The target was an SRPBCC domain-containing protein from Flavobacterium, possibly a single domain of the full protein, with this sequence: MNHLPIKIDKDYTNRQISIISEFNAPKDKIWNAFTNPEITDKWWAPKPYQAITKKANFKDGGQWLYYMLSPEGEKHWCFAEFKNIRPMESYEASDAFCDENGKVNTDFPRMNWTNSFHEENGITKVTNEIIFSQEEDMKQILEMGFEEGYSAGLNQLNDLLNQ

Its site combined strands rich in aromatic residues, a helix bearing both nonpolar and acidic side chains, and several proline-containing loops. The binder was a 79-residue minibinder with this starting sequence: SLDERLIEEAARVYDEFAAKVRAYFENDGDPELYPEVRRLAKELKRRVKRLRRRGLYSNRVRKFAAIAEYSVLMYALAN

A model of the two together, with the target as the first chain:
Amino acid sequence: MNHLPIKIDKDYTNRQISIISEFNAPKDKIWNAFTNPEITDKWWAPKPYQAITKKANFKDGGQWLYYMLSPEGEKHWCFAEFKNIRPMESYEASDAFCDENGKVNTDFPRMNWTNSFHEENGITKVTNEIIFSQEEDMKQILEMGFEEGYSAGLNQLNDLLNQ
Amino acid sequence: SLDERLIEEAARVYDEFAAKVRAYFENDGDPELYPEVRRLAKELKRRVKRLRRRGLYSNRVRKFAAIAEYSVLMYALAN
Repeated sequence: MNHLPIKIDKDYTNRQISIISEFNAPKDKIWNAFTNPEITDKWWAPKPYQAITKKANFKDGGQWLYYMLSPEGEKHWCFAEFKNIRPMESYEASDAFCDENGKVNTDFPRMNWTNSFHEENGITKVTNEIIFSQEEDMKQILEMGFEEGYSAGLNQLNDLLNQ
Repeated sequence: SLDERLIEEAARVYDEFAAKVRAYFENDGDPELYPEVRRLAKELKRRVKRLRRRGLYSNRVRKFAAIAEYSVLMYALAN
């Protein structure tokens, strides 16, 4: 099995989590896995949940509205809003937990992502920088096991790429 | 007091839930661990509902509510 190098840095002063992962795959394949819901649905949700996209429009101001489906049939709605898309290089996403119509649930932390893609010698480095409005929100996400969970998702993508 | 006891009981369930979620992911999403993760999530939700019915809305109780709904899905939401 191929090992996926993942480095996670936490900066509480700037309320930022930075994740660097390195995939043995070309950049266009990795970009597509993050931006095409037909592929993102296959790896985004940690087992045993399944991501199911309701609506996706990957462009500046566009939205990705989806839910995580539990084995028991529960739907947990999420959206992301995209901006500053530089194709094959980077984009920003503002995530929120929501209802089926995209109305934000304010009991949950909000995350602002910048995702960057760089390829060298057949290896694609993905940098995820996540900024929180409040330090308490960052601490809560980390306490909930974000590092383990996101790493599991990235490993699911890595497994998908090696099929 | 009763309120303090109920909060501390919820806190113990919160701690057990967080530990079980962490174990679940450290074991590559082991399906044998999922039923206990889900059971603890439901238990925590029930205890939070009880606390809120008693007028307890502190940041600590809100934290319990958030983790019960969010932490199984956080990587899906966070990504």

All structures were computed, and every statement about binding rests on a prediction of the interface, not a measurement. Each variant was made by swapping binder residues in the best design so far and was judged against it.

Tyr34Ala/Leu77Trp removed a ring from the binder's second helix and added one to its C-terminal loop. The old residues had no assignable partners, because the starting design could not be placed reliably on the target. Basically, the pair pushed predicted binding downward. The variant's placement was also uncertain, so contacts offered no explanation, and the starting design stayed.

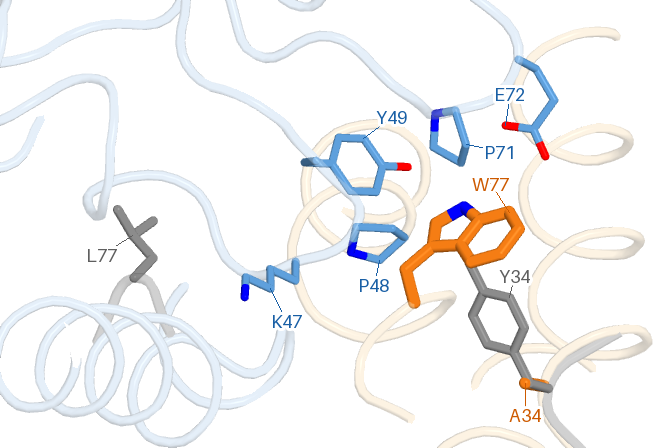
Tyr34Ala/Leu77Trp is shown near target Lys47, Pro48, Tyr49, Pro71 and Glu72, with the old binder laid onto the new pose, old side chains gray, new ones orange and target residues blue. Throughout, dashed lines are the polar contacts of just the one model drawn; a bond that most other predictions lack is treated as absent in the text.

Glu26Arg/Asn59Arg put arginines into the first and third helices, again at positions without known partners. Under these swaps, modelled binding was better, and both were carried forward. The binder now took a definite position, with Arg26 forming a salt bridge to target Glu148 and Arg59 making no lasting contact. Replacing an acid with a base beside a target carboxylate plausibly helped, although neither swap was tested alone.

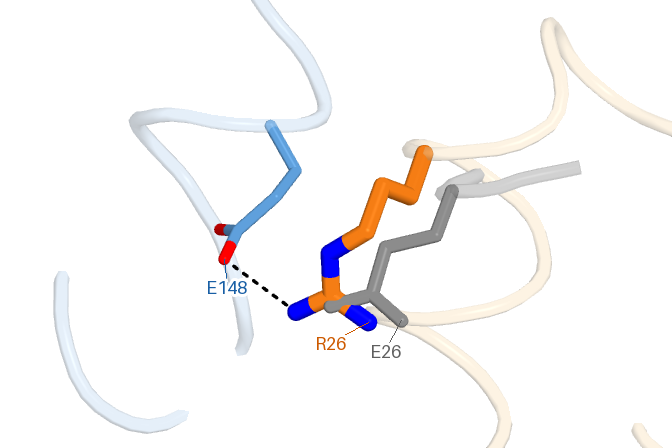
Glu26Arg is shown with target Glu148.

Asn79Val changed the binder's last residue, which lay against target Trp44 and Trp64. With this modification, predicted affinity held roughly steady. Valine touched target Trp64, Ala80 and Phe82, with backbone hydrogen bonds to Tyr91 and Asn115. One set of contacts apparently replaced another of similar worth, and asparagine was retained.

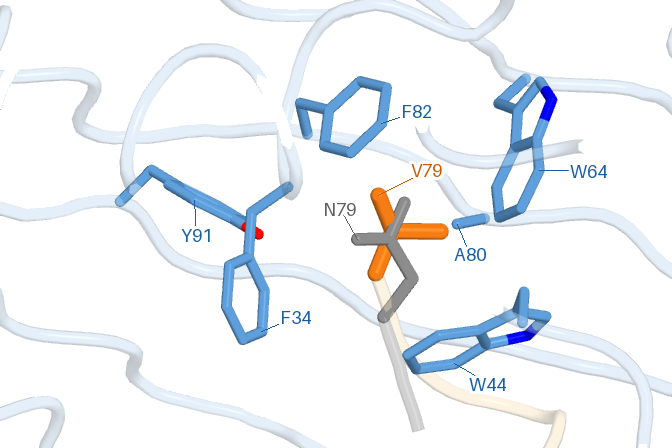
Asn79Val is shown among target Phe34, Trp44, Trp64, Ala80, Phe82 and Tyr91.

Tyr34Phe/Leu73Phe altered two well-connected residues. Binder Tyr34 rested on target Pro48, Tyr49, Pro71 and Glu72, hydrogen-bonding to the last, while binder Leu73 sat among target Pro46, Tyr49, Met68 and His76. By the prediction, this variant probably bound less strongly, and it was dropped. Phe34 kept only target Pro71, Phe73 shifted to target Phe97, and binder Arg38 lost its salt bridge to target Glu74. The missing hydroxyl, the bulkier loop residue or both could have been responsible.

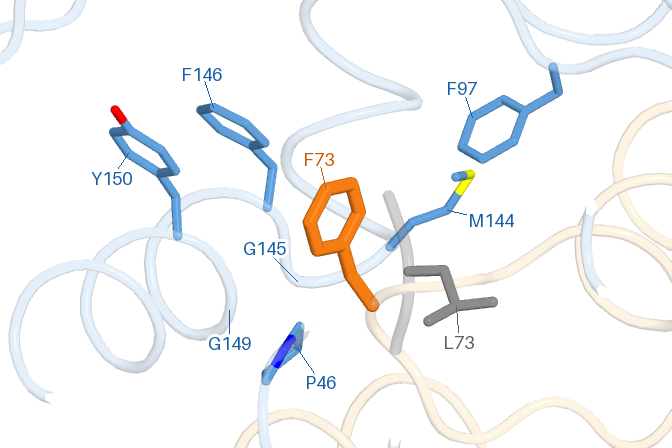
Leu73Phe is shown with target Pro46, Phe97, Met144, Phe146 and Tyr150.

Met74Phe/Ala78Leu enlarged two residues of the C-terminal loop. Met74 touched target Phe108, Ile141 and Met144, and Ala78 met target Trp113 and Phe146, with a backbone hydrogen bond to Asp95. The computed interaction was essentially unaffected, and neither swap was kept. Phe74 retained target Ile141 and Met144, while Leu78 reached target Met111, which binder Leu77 gave up. The added bulk seemed merely to redistribute the packing.

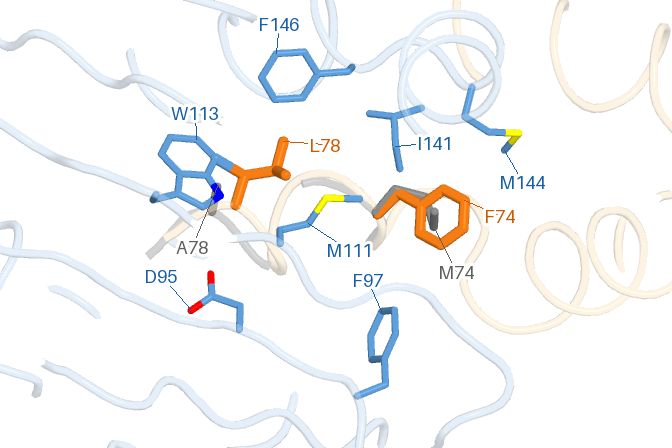
Met74Phe/Ala78Leu is shown with target Asp95, Met111, Trp113, Ile141, Met144 and Phe146.

Phe25Ala/Leu73Tyr removed a first-helix ring that lay on target Pro46, Glu148 and Gly149, and replaced the leucine beside target Pro46 and Tyr49. In silico, the pair lowered affinity and was set aside. Ala25 reached only target Glu148, and Tyr73 exchanged target Pro46 and Tyr49 for Cys78 and Phe97. Both positions thus let go of the same proline, a possible cause of a loss that could not be assigned to either alone.

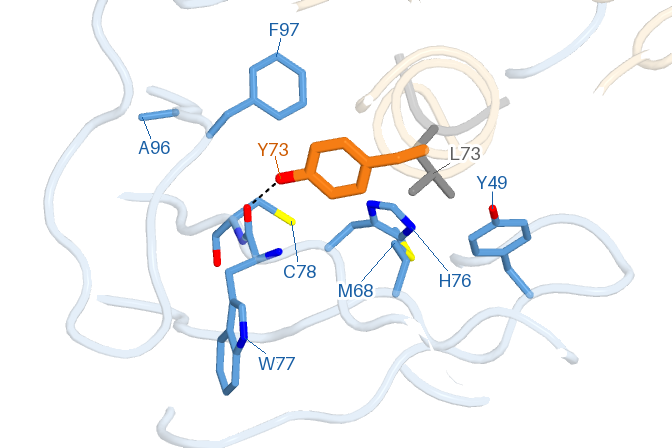
Leu73Tyr is shown with target Tyr49, Met68, His76, Cys78 and Phe97.

Tyr24Lys/Ala76Val replaced a first-helix tyrosine, which touched target Pro48 and hydrogen-bonded to the backbone of Lys47, and a loop alanine lying against target Met68. The swaps pushed predicted binding sharply downward and were rejected. The binder could no longer be placed with confidence. Loss of the tyrosine's hold or crowding by the branched valine might have been the cause, but no contacts were available to tell.

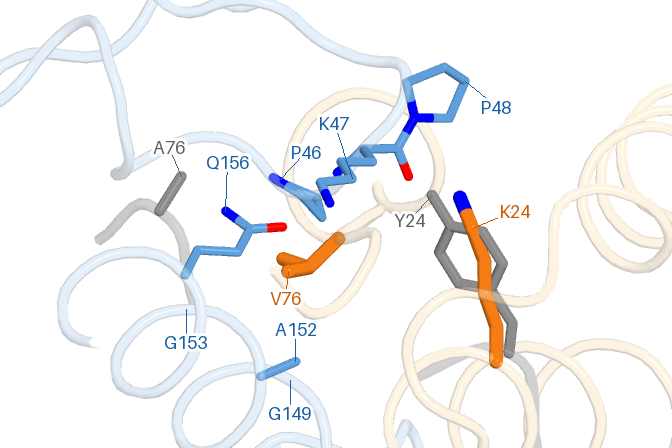
Tyr24Lys/Ala76Val is shown laid onto the earlier design's pose, near target Pro46, Lys47, Pro48, Gly149 and Ala152.

Asp28Glu lengthened an acid in the loop after the first helix, where it only grazed target Lys47. Under this swap, modelled binding was about the same, and aspartate stayed. Glu28 found no steady partner, suggesting that side-chain length mattered little at this edge of the interface.

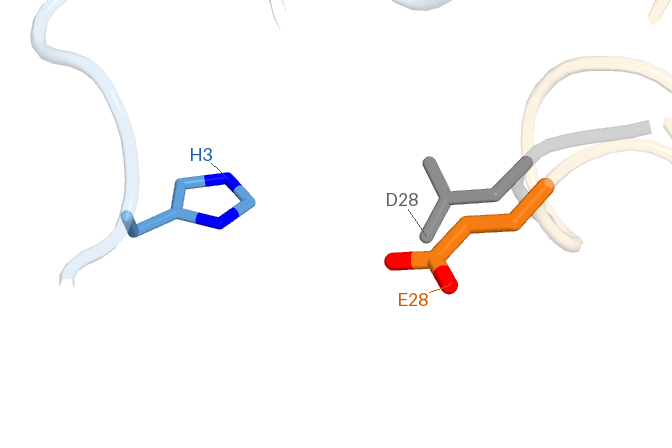
Asp28Glu is shown with target His3.

Ala66Leu enlarged a third-helix residue in contact with target Phe108. With the binder so modified, its expected affinity held about level, and alanine was kept. Leucine added contact with target Asp107, and binder Arg59 paired with target Glu136, while binder Ile67 left target Gln140. The position evidently had room for more bulk without rewarding it.

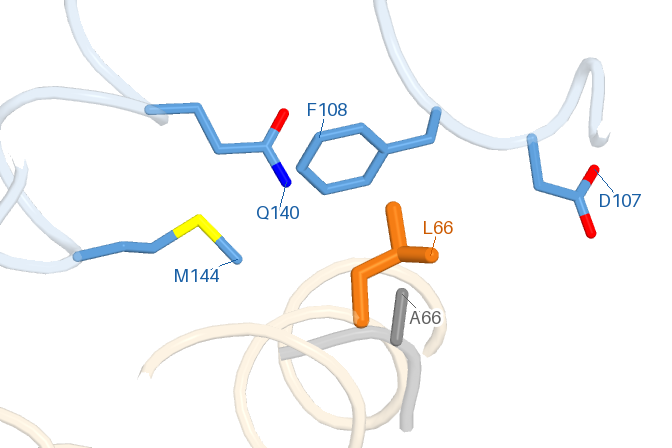
Ala66Leu is shown with target Asp107, Phe108, Gln140 and Met144.

Tyr34Ile changed only the tyrosine that spanned the target's Pro48–Tyr49 and Pro71–Glu72 loops. This variant probably bound less strongly, as modelled, and was discarded. It had no dependable placement on the target. Since alanine and phenylalanine here had also appeared in poorer variants, the position likely favored both the ring's broad face and the hydroxyl that reached target Glu72.

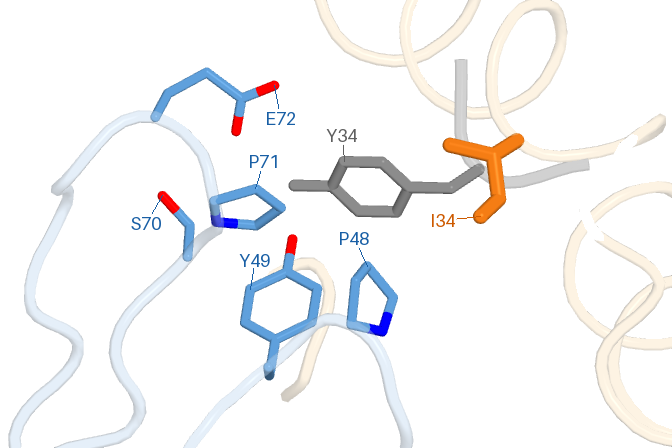
Tyr34Ile is shown with target Pro48, Tyr49, Ser70, Pro71 and Glu72.

Phe17Leu shrank a first-helix residue that leaned on target Met144. The predicted interaction benefited, and the swap joined the best design so far. Leu17 itself made no steady contact, but packing appeared between binder Arg38 and target Glu72, binder Tyr57 and target Asp107, and binder Arg59 and target Glu136. The benefit may have been indirect, with a smaller side chain letting the helices settle differently.

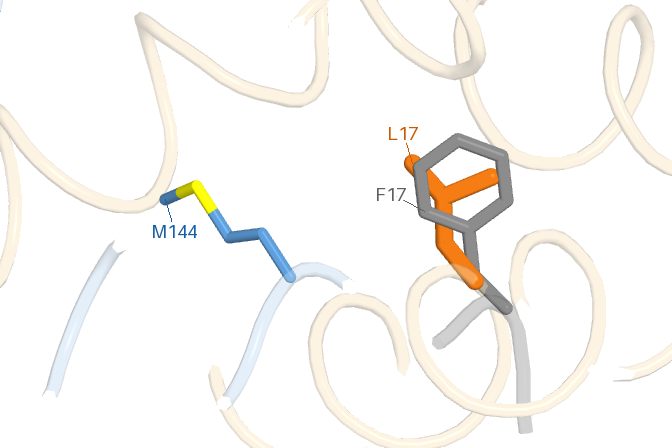
Phe17Leu is shown with target Met144.

Glu69Leu/Ala76Gln altered residues facing the target's strands. Glu69, in the third helix, touched target Phe108 and hydrogen-bonded to His76 through both backbone and side chain. Ala76 lay on target Met68, with a backbone hydrogen bond to Tyr66. The computed interaction suffered, and the pair was dropped. Leu69 kept only target Phe108, while Gln76 gained hydrogen bonds to target Trp44 but lost that to Tyr66. Binder Tyr70 also lost its bond to the backbone of target Trp77. The new polar contacts apparently did not repay those broken.

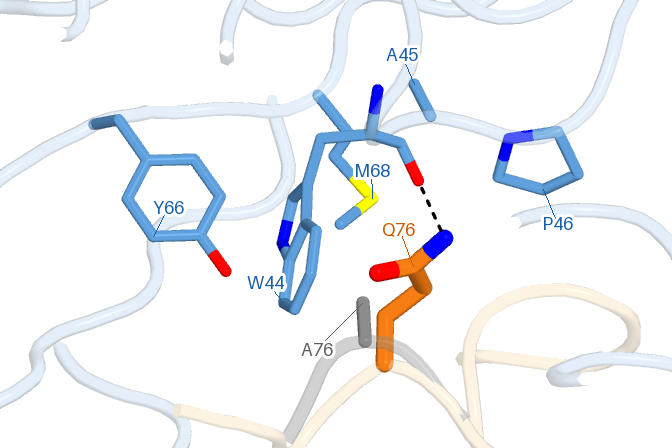
Ala76Gln is shown with target Trp44, Ala45, Pro46, Tyr66 and Met68.

Arg38Tyr/Tyr70Phe removed a charge and a hydroxyl. Arg38, in the second helix, formed salt bridges with target Glu72 and Glu74. Tyr70, in the third, nestled among target His76, Phe97 and Phe108 while bonding to the Trp77 backbone. In silico, affinity fell steeply, and neither swap was kept. Tyr38 still touched target Glu72 and hydrogen-bonded to Glu74, but Phe70 had no stable contact, and binder Glu69, Tyr75 and Ala76 lost hydrogen bonds. The original charge, the hydroxyl or both may have held this stretch in register.

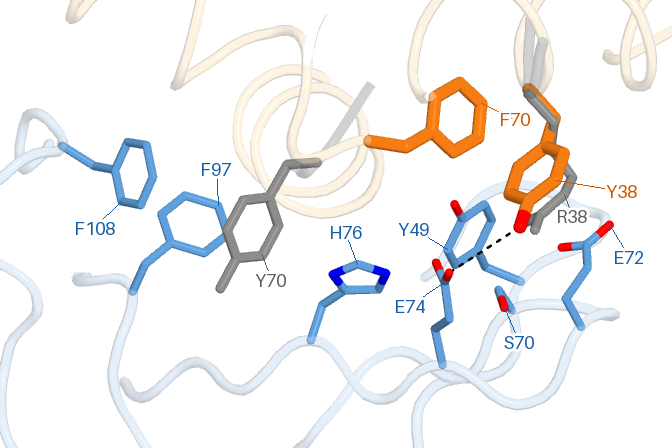
Arg38Tyr/Tyr70Phe is shown with target Glu72, Glu74, His76, Phe97 and Phe108.

Val72Ile/Leu73Arg changed loop neighbors that both touched target Tyr49, the leucine also meeting Pro46, Met68 and His76. Together they pushed predicted binding downward and were set aside. Ile72 kept its partner, and Arg73 hydrogen-bonded to target Tyr49 and His76 but left Pro46. Binder Glu69 and Tyr70 lost their hold on target His76, so the long arginine may have made its bonds at its neighbors' expense.

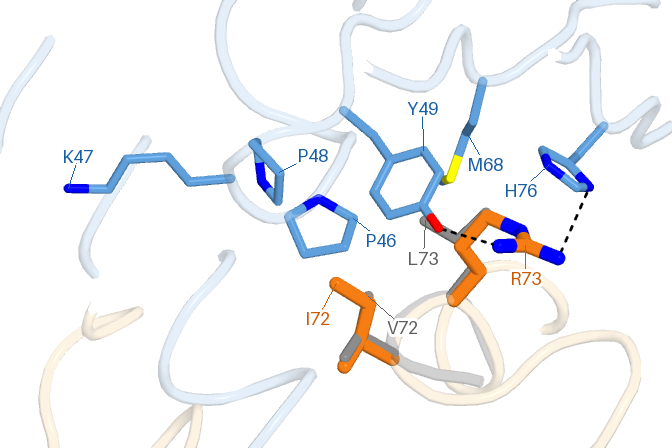
Val72Ile/Leu73Arg is shown with target Pro46, Tyr49, Met68 and His76.

Tyr14Glu/Arg22Glu placed two acids on the first helix. Tyr14 had hydrogen-bonded to target Glu143 and touched Met144, while Arg22 had bonded to the backbone of target Glu143 and lain along Gly145 and Glu148. Under these swaps, modelled binding was far worse, and the variant was rejected. Glu14 had no lasting partner, and Glu22 sat close to the like charge of target Glu148. Lost bonds and repulsion probably combined, in keeping with the earlier gain when arginine was brought near this acidic patch.

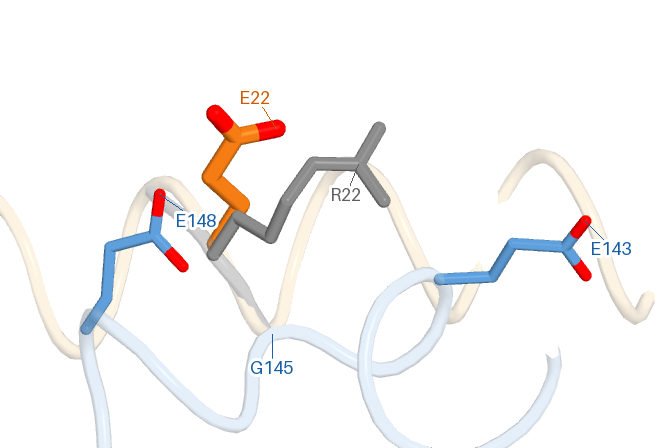
Arg22Glu is shown with target Glu143, Gly145 and Glu148.

Ile67Ala/Leu77Pro trimmed a third-helix residue touching target Met144 and replaced a loop leucine that covered target Asp95, Ala96, Phe97, Pro109 and Met111, with a backbone hydrogen bond to Trp113. Through these swaps predicted affinity rose, and both were carried forward. Ala67 still touched target Met144, now joined by binder Leu17 and Val21. Pro77 lay on target Cys78, Asp95, Phe97 and Met111, its backbone bonded to Tyr66. Alanine may have let the first helix approach, and proline may have stiffened the loop, but their contributions were not separated.

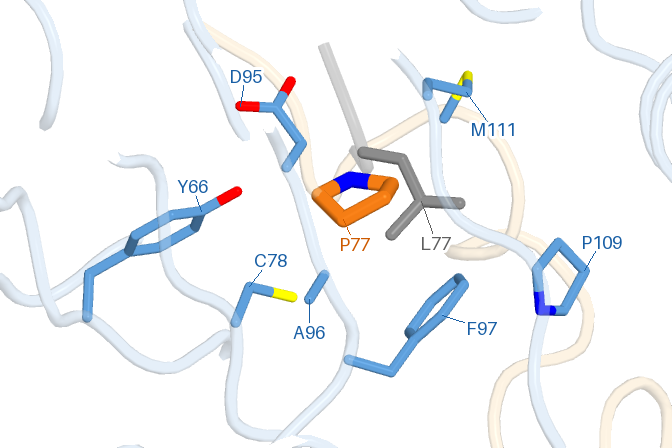
Leu77Pro is shown with target Tyr66, Cys78, Asp95, Phe97 and Met111.

Met74Val shortened a loop residue that now reached target Phe97, Pro109, Gln140, Ile141 and Met144. By the prediction, this variant probably bound about as strongly, and methionine stayed. Valine touched target Met144 and Phe146, while binder Lys63 and Glu69 lost backbone hydrogen bonds. The contacts did not explain why these losses cost so little.

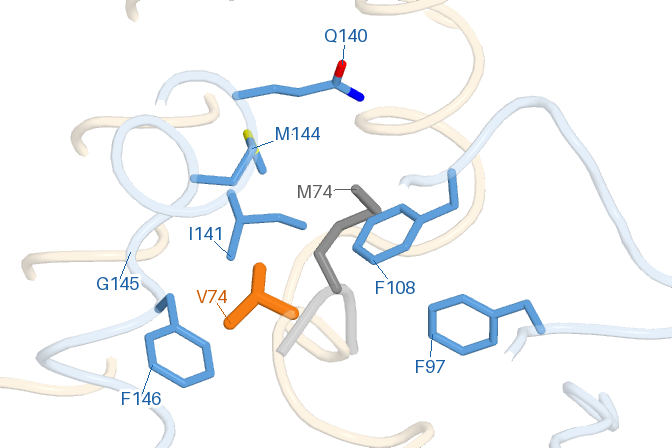
Met74Val is shown with target Phe97, Gln140, Ile141, Met144 and Phe146.

The best design overall carried Phe17Leu/Glu26Arg/Asn59Arg/Ile67Ala/Leu77Pro. It had a confidently modelled interface and was predicted to bind far better than the start. Its sequence was: SLDERLIEEAARVYDELAAKVRAYFRNDGDPELYPEVRRLAKELKRRVKRLRRRGLYSRRVRKFAAAAEYSVLMYAPAN

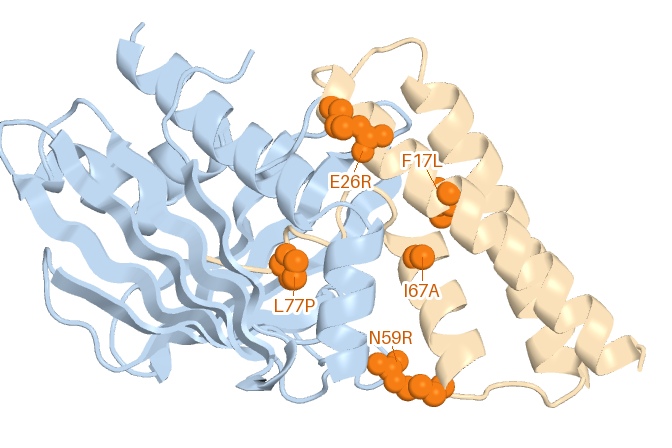
The final complex is shown with the target pale blue, the binder pale orange and the side chains that differ from the start as orange spheres.

The predictions favored a binder whose C-terminal loop fitted closely against the target's strands, with leucine at 73, a small alanine at 76 and proline at 77, preceded by the hydrogen-bonding Glu69 and Tyr70. Around this loop, they favored aromatic residues on the target's proline-containing loops, namely binder Tyr24, Phe25 and, on the most direct evidence, Tyr34. The target's acids were best met by arginine, at binder position 38 for target Glu72 and Glu74, and at 22 and 26 near target Glu143 and Glu148, where binder Tyr14 added a hydrogen bond. Beside target Met144, smaller nonpolar residues at binder positions 17 and 67 were preferred.

The predictions disfavored acids facing the target's glutamates, loss of the interface tyrosines, aromatic or charged residues at binder position 73 and larger ones at 76. The swaps tried at binder positions 28, 66, 74, 78 and 79 made little difference. Apart from those at 17 and 34, the preferences came from paired swaps, so they applied more securely to each pair than to either member.